# Designing a minibinder against a Cohnella tail terminator

The target is a tail terminator protein from Cohnella, or possibly one domain of it. The site comprises its N-terminal helix, the loop that follows and nearby strand residues.

Target sequence: MTTIFEVREAVIGTIGEAFPGMPILAEEIPQEQARPFFFVKDLPVVHSRIMGRRYVRSHSYEVQYFPSSIEGANQEILDVAERLTELLEQIRLGSGNLRGKGMRFETVEGVLRFMVTTDIHVFKTKEPVPLMGSASFKERVE

Starting binder, 72 residues: SAHEEYMRILREAVEEIREALRSGRAADPRELYRRAAERAHARIEELRKRNPSVADWSRKKIEEMLREGVEQ

Backbone model:
């Protein structure tokens, strides 16, 4: 079953391979962090029931890009946004790919904020004991 | 790639925890997770020295990742 951290790290890894040498932060931004860099923020994971035991687990990320200059970085930001749009359509996970969707971006105070979502389809297995039990989820490619 | 090595470090840590739990060797599971996260974090920090695109997760966040991995 694909875990939350595996999806997150697939997104970060896909960006890192496309922007070699570019710092990618996810925990915090140090006070003296040199530009340019990315900061990747997880958004809450959303579960949606489709039918029966079928669920979609939606993973969303805000990819922030801090450009190399504080002023006049509009073209740099647009270039990065276009690269992310193309790049994140295919997010490498193991031997396969996840698809990025729902992509949109805006610039806030000179920082690119790029949104992407990827969905994992899961199938909830039957609990071991009908009166008491736990549910487990399995990834299924359709 | 550096990302592949990063993921390998995490997967190895998860499997070490699973084996320790299965075997009953762990006297305190909370310490088991904490120690595994410390080792994984140290390995990741060495990787980050040459690979700035590897994420800067704290030991505490790595511990959370390991718990999720073991529980999945």

All structures and outcomes here come from computation, and no affinity is measured.

In the starting design, binder helices 1 and 3 face the target's helix, which carries Phe5, Glu6 and Glu9. The binder loop preceding helix 3 runs alongside target Gly21 to Glu27. Each design is made from the running best and compared with it, and replacements always refer to the binder.

## Along the target's N-terminal helix

The R11H/E68G/Q72N variant is predicted to reduce binding relative to the starting design. Binder Glu68, in helix 3, packs against target Thr3, Ile4 and Phe5 and hydrogen-bonds to the backbone of the latter two, whereas glycine keeps none of this. The binder's terminal Asn72 only grazes the Thr3 that glutamine rested on, and its His11 only brushes target Glu6. Weaker anchoring of helix 3 is a plausible cause, although no replacement is isolated.

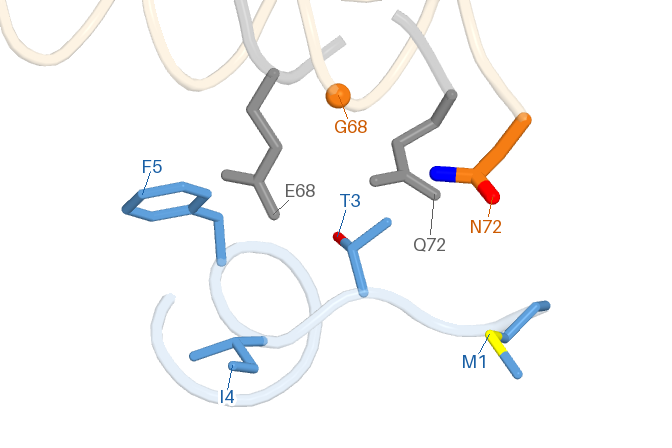
E68G and Q72N near target Met1, Thr3, Ile4 and Phe5, with old side chains gray, new ones orange and target residues blue. The close-ups each come from a single predicted structure, whose polar contacts are dashed; the description keeps to bonds found in a majority of the models.

Predicted affinity following A55I turns out lower. Alanine at this binder loop position is in only light contact with the target, while isoleucine packs against target Ile12, Ile24 and Ala26. However, binder Pro52 loses its backbone hydrogen bond to Ile24, suggesting that the extra bulk displaces the loop.

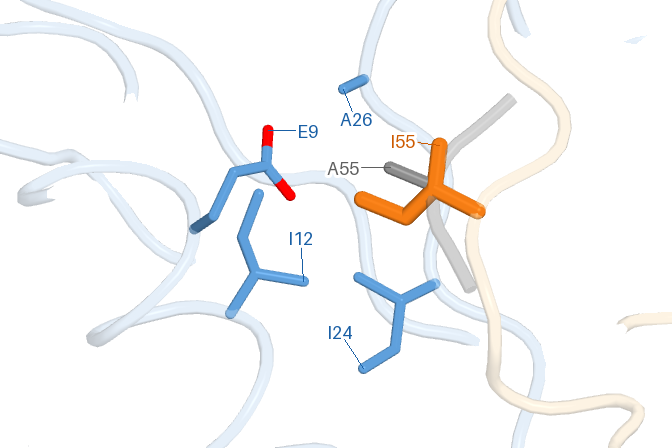
A55I beside target Glu9, Ile12, Ile24 and Ala26.

Y6K likely gives a far better binder than the running best. Tyrosine in binder helix 1 simply rests against target Glu9. Lysine keeps that packing and adds a salt bridge, and binder Arg11 also pairs with target Glu6. A positive charge facing this acidic surface is the probable source of the gain. Y6K is carried forward.

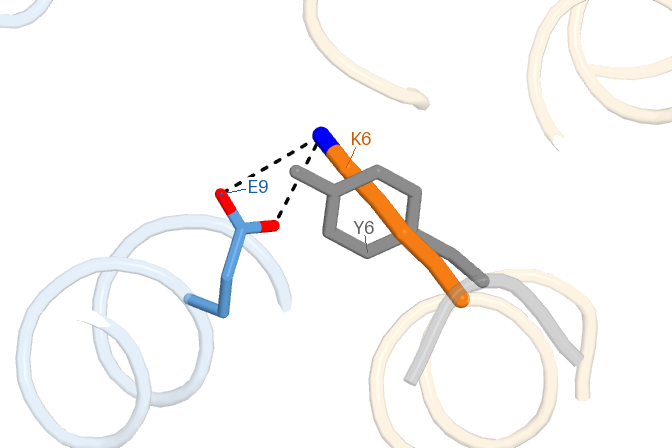
Y6K beside target Glu9.

## The binder loop and helix 3

The A55L/D56K/Q72E variant is expected to leave the binder far less able to bind. In the running best, binder Ala55 packs on target Ile12, Asp56 skims the target loop, and Gln72 hydrogen-bonds to the backbone of target Ile4. The variant has no reliably modelled placement, so contacts cannot show which replacement is responsible.

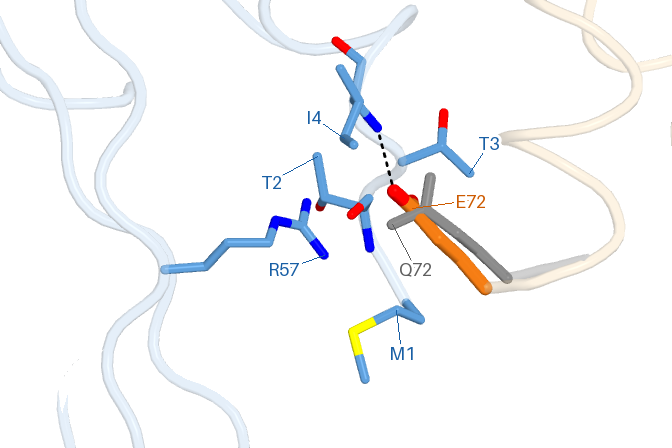
Q72E near target Met1, Thr2, Thr3, Ile4 and Arg57.

S58D/E68G is predicted to reduce binding sharply. Binder Ser58, in the loop, hydrogen-bonds to target Glu27 through both backbone and side chain. Aspartate forfeits these bonds and sets one negative charge against another, while binder Gly68 gives up glutamate's light contact with the target helix. Repulsion probably contributes, but the two effects are mixed here.

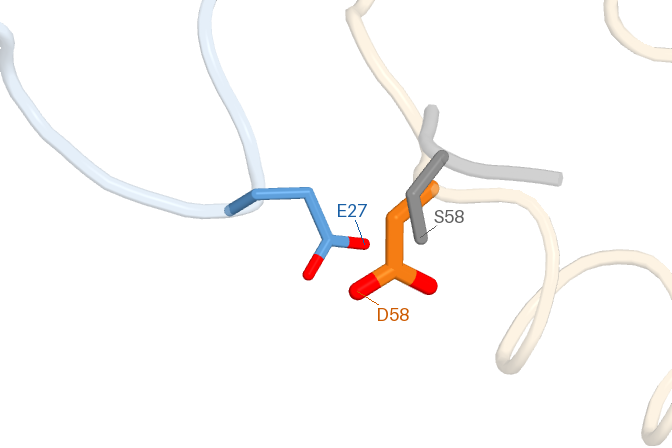
S58D beside target Glu27.

Computed affinity following V54F is lower. Valine and phenylalanine at this binder loop position both just graze target Ile24, so the ring adds no packing. Neighbouring binder Ser53 trades its contact with Ile24 for a hydrogen bond to the backbone of target Gly21. The contacts offer no clear explanation for the loss.

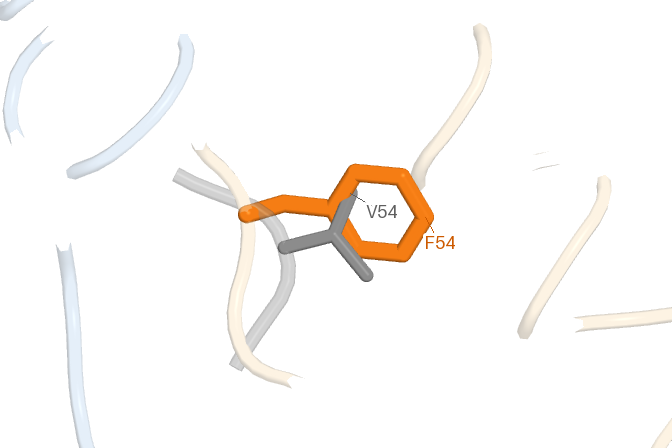
V54F, with no target residue close enough to be drawn.

A55L alone likely makes a poorer binder than the running best. Leucine extends alanine's contact with target Ile12 to Ile24, Leu25 and Ala26, but binder Ser53 comes off Ile24. As with isoleucine, a larger side chain seems to gain contact at the expense of the loop's fit.

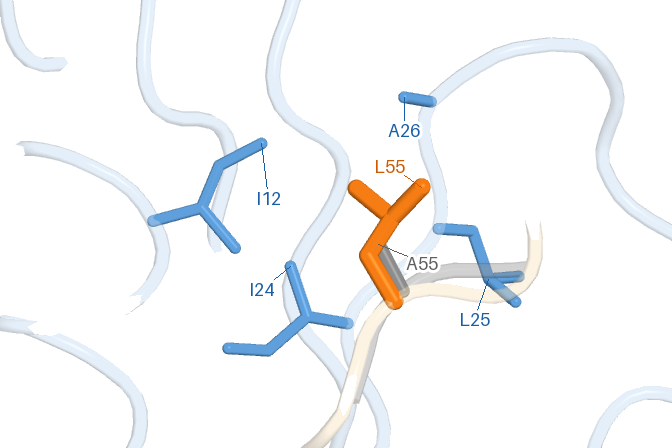
A55L among target Ile12, Ile24, Leu25 and Ala26.

The V54Y/M65K/E68V variant is thought to leave the binder much less able to bind. Binder Met65 in helix 3 previously packs on target Phe5 and Glu9, while Val54 and Glu68 make only glancing contacts. Putting a charge against the Phe5 ring may be costly, but the variant's position on the target is too uncertain to confirm this.

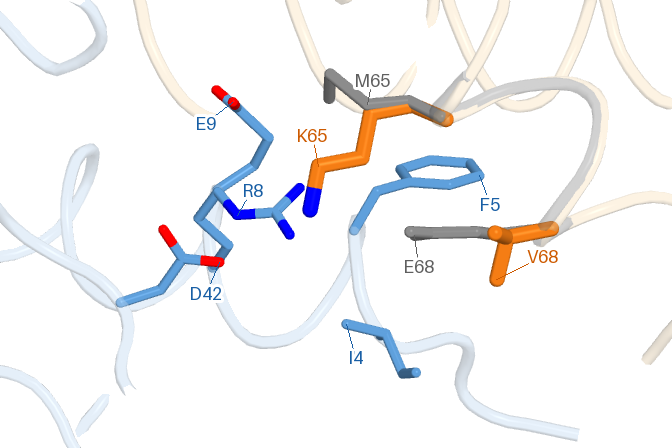
M65K and E68V laid onto the earlier design's pose, near target Ile4, Phe5, Arg8, Glu9 and Asp42.

## Around target Phe5 and Glu27

V14M is predicted to reduce binding. Both valine and methionine in binder helix 1 pack on target Phe5, but with methionine, binder Leu10 leaves target Glu9 and binder Ser58 loses its side-chain hydrogen bond to target Glu27. The longer side chain may shift the binder's seating.

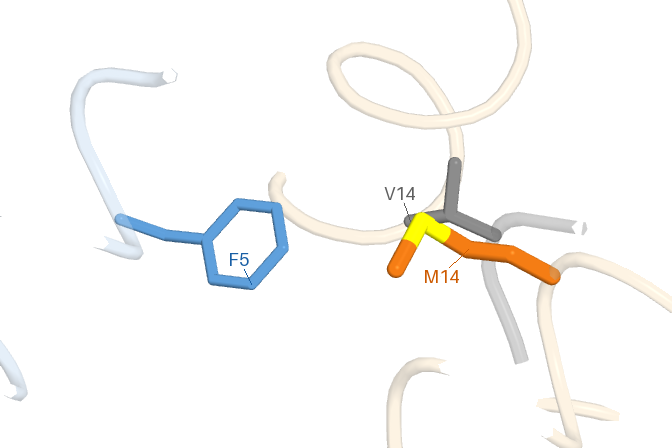
V14M against target Phe5.

Modelled affinity following A55Y comes out lower. Tyrosine gives up alanine's packing on target Ile12, instead lying against Leu25 and Ala26 and hydrogen-bonding to Glu27. Binder Ser53 loses contact with target Gly16 and Ile24. Isoleucine, leucine and tyrosine all loosen contacts earlier in the loop, suggesting that this position needs to stay small.

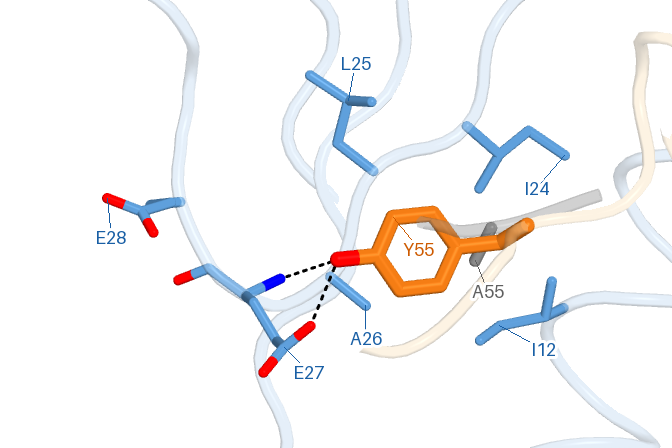
A55Y near target Ile12, Ile24, Leu25, Ala26, Glu27 and Glu28.

S58D by itself likely yields a far poorer binder than the running best. Serine's hydrogen bonds to target Glu27 again give way to a like-charge encounter, and binder Arg11 also loses its salt bridge with target Glu6. This replacement is therefore enough for a large predicted loss without E68G, probably because aspartate repels the carboxylate that serine holds.

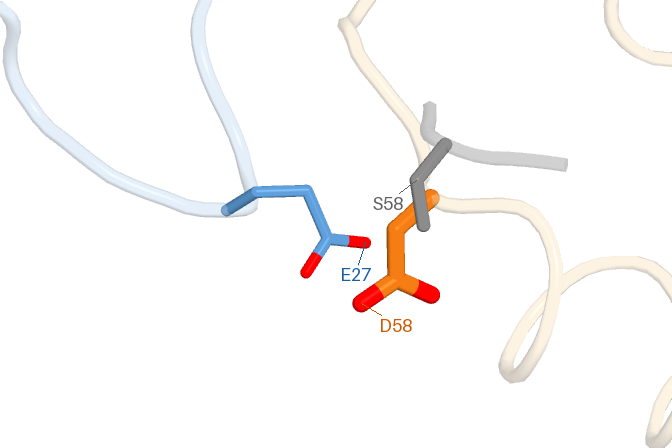
S58D facing target Glu27.

## The edges of the site and helix 1

P52A/E68W is expected to leave the binder far less able to bind. In the binder loop, Ala52 keeps proline's backbone hydrogen bond to target Ile24 and its packing on Pro23, but loses Gly21. Binder Trp68 packs on target Ile4, which glutamate only brushed, while binder Trp57 loses its hydrogen bond to target Glu9. A floppier loop or a bulkier helix 3 could each be responsible.

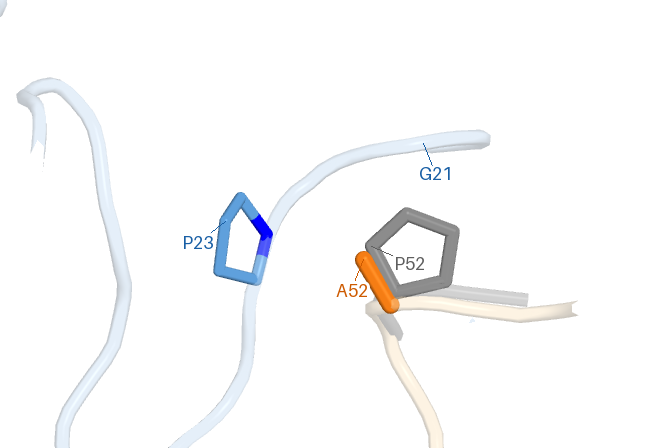
P52A beside target Gly21 and Pro23.

The predicted effect of E4N/P52V/K61Q is to reduce binding greatly. It removes like-charge pairings of binder Glu4 with target Glu17 and of binder Lys61 with target Arg8. It also replaces the proline resting on target Gly21 and Pro23, and Lys61 had packed on target Glu27. No dependable pose emerges, so the cause remains open.

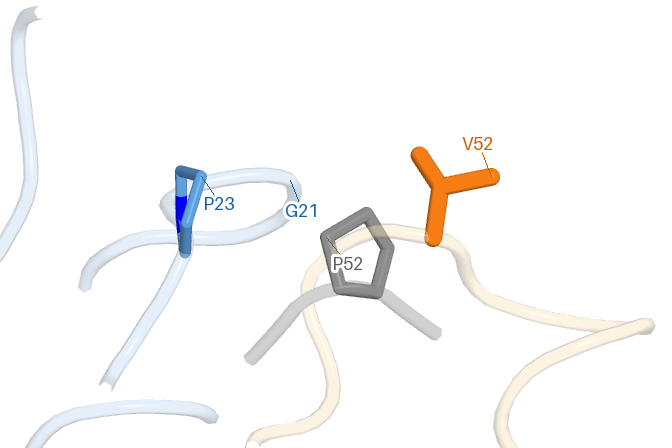
P52V laid onto the earlier design's pose, beside target Gly21 and Pro23.

Predicted affinity following K6R/M7R/D56Y turns out much lower. Beforehand, binder Lys6 pairs with target Glu9, Met7 packs on target Glu6, Glu9 and Ala10, and Asp56 skims the target loop. The variant cannot be placed with confidence. Extra positive charge on helix 1 is evidently no guarantee of improvement, though the loop tyrosine could also be at fault.

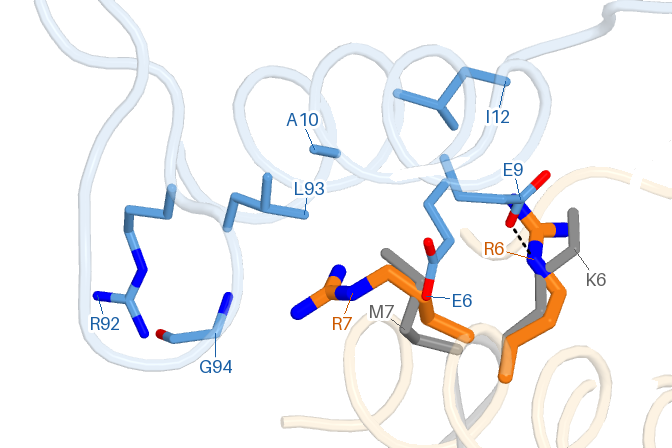
M7R and K6R near target Glu6, Glu9, Ala10, Ile12, Arg92, Leu93 and Gly94.

V14A/E68K likely produces a much poorer binder than the running best. Binder Ala14 no longer reaches target Phe5, and Lys68 lacks glutamate's light contact with target Ile4, Phe5 and Arg8. Lost cover over Phe5 and a positive charge near Arg8 are both plausible costs. Together with V14M, this suggests that valine is about the size that fits.

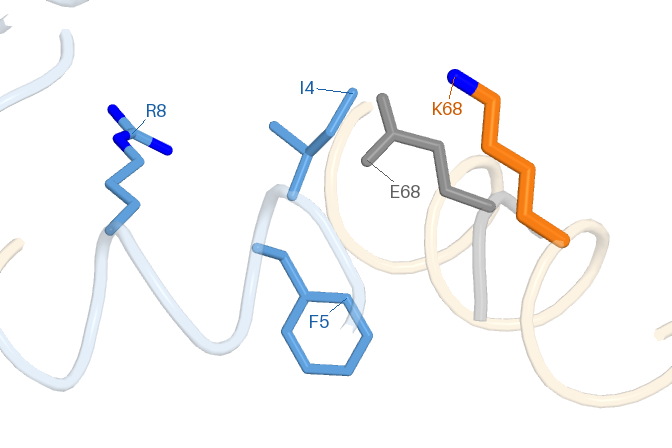
E68K near target Ile4, Phe5 and Arg8.

## The central loop and its flanking helices

The D56L/W57Y variant is thought to leave the binder better able to bind. Binder Tyr57 retains tryptophan's hydrogen bond to target Glu9 and its packing on Ala26, and now packs on Glu9 in place of Arg8. Binder Leu56 makes no lasting contact, while binder Arg48 gains a hydrogen bond to the backbone of target Ile24. The gain may reflect a better-fitting ring, removal of an acid near target Glu27, or both. Both replacements are carried forward.

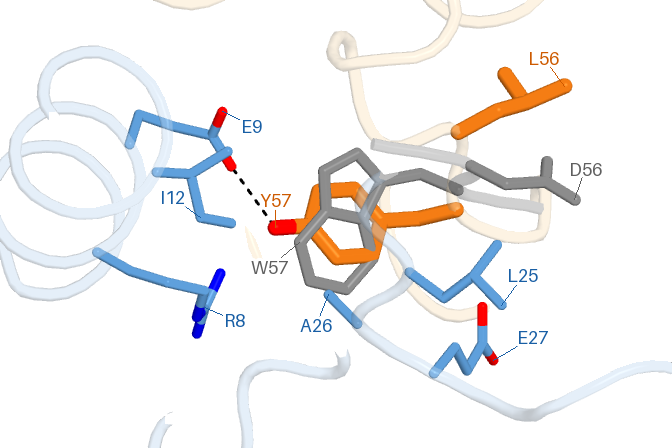
W57Y and D56L near target Arg8, Glu9, Ile12, Leu25, Ala26 and Glu27.

A40V/L56P/G69A is predicted to improve binding. Binder Pro56 packs on target Leu25, unlike the leucine it replaces, and Ala69 packs on target Thr3 and Phe5, which glycine only grazed. Binder position 40, in helix 2, stays clear of the target. Proline may stiffen the loop and alanine may stabilize helix 3, offsetting the hydrogen bonds that binder Arg48 and Pro52 lose to target Ile24. All three are carried forward, though none can be credited individually.

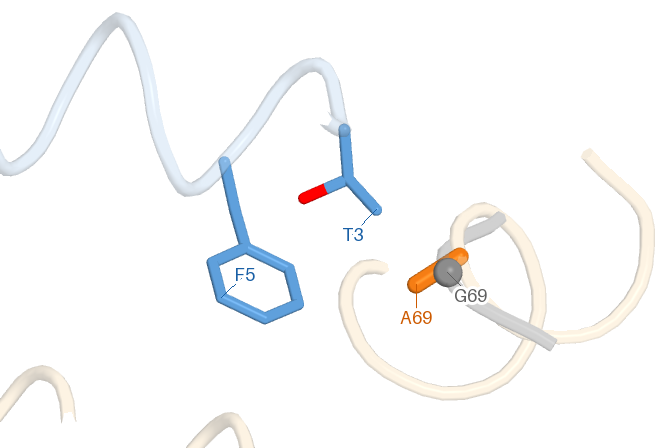
G69A against target Thr3 and Phe5.

Computed affinity following E4R/Y57M/K61R is lower. Binder Met57 lacks tyrosine's hydrogen bond to target Glu9 and makes only faint contact. Binder Arg4 turns a salt bridge with target Arg92 into a like-charge pairing. Binder Arg61 gains a salt bridge with target Asp42, which apparently does not compensate.

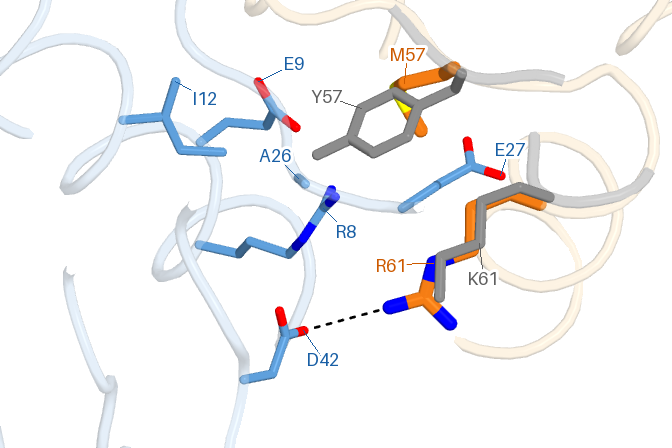
Y57M and K61R near target Arg8, Glu9, Ile12, Ala26, Glu27 and Asp42.

M7K/K61N likely gives a far poorer binder than the running best. Binder Lys7 keeps methionine's packing on target Glu9 but loses Glu6, and forms no salt bridge. Binder Asn61 avoids the like charge of target Arg8 and adds a hydrogen bond to Glu27. These modest changes do not account for the size of the drop.

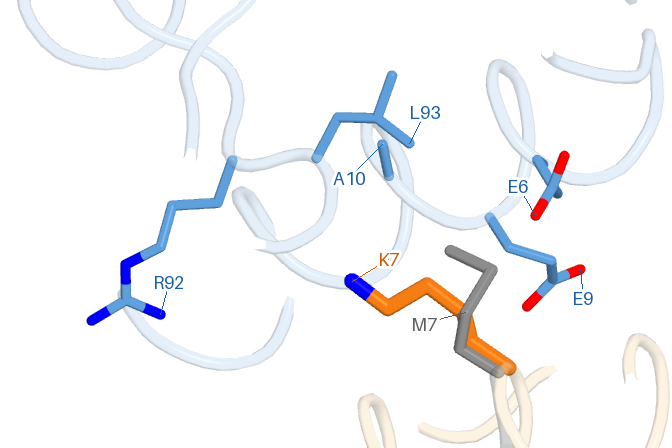
M7K near target Glu6, Glu9, Ala10, Arg92 and Leu93.

## The complete interface

The best design overall carries Y6K/A40V/D56P/W57Y/G69A relative to the start. It is predicted to bind far better than the starting design, and its interface is modelled with confidence.

Final sequence: SAHEEKMRILREAVEEIREALRSGRAADPRELYRRAAERVHARIEELRKRNPSVAPYSRKKIEEMLREAVEQ

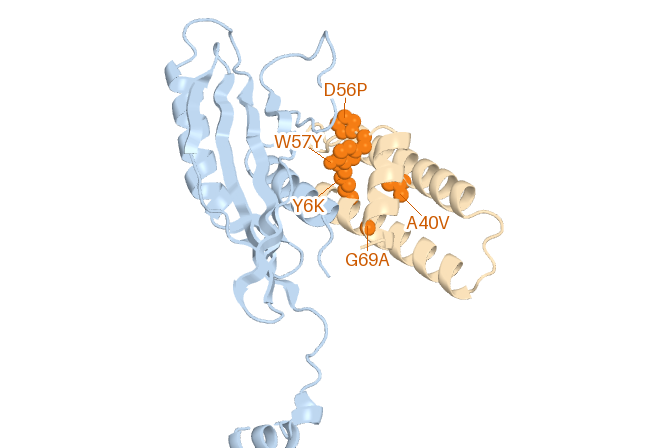
The whole final complex, with the target pale blue, the binder pale orange and the side chains that differ from the start as orange spheres.

## What the target wants

The predictions favor a binder that complements the target's glutamates. The clearest evidence is for lysine at binder position 6, paired with target Glu9, and for serine rather than an acid at position 58, facing target Glu27. In the best design, binder Tyr57 also donates a hydrogen bond to Glu9, while binder Arg11 and Glu4 pair with target Glu6 and Arg92, respectively.

Around target Phe5, the predictions favor close nonpolar cover from binder Leu10, Val14, Met65 and Ala69, with Gln72 holding the nearby target backbone. Along the target loop, they favor compact residues, namely binder Pro52, Val54, Ala55 and Pro56. Support for both prolines, Tyr57 and Ala69 comes only from combined replacements.

The changes to avoid are bulk at binder positions 54 and 55, a longer side chain at 14 and negative charge at 58. Basic residues at 7 and replacements at 61 or 68 appear only in combinations predicted to bind worse, which calls for caution without establishing individual blame. Added contacts often accompany weaker predicted binding at this site, so a new side chain is best judged by how the whole interface responds.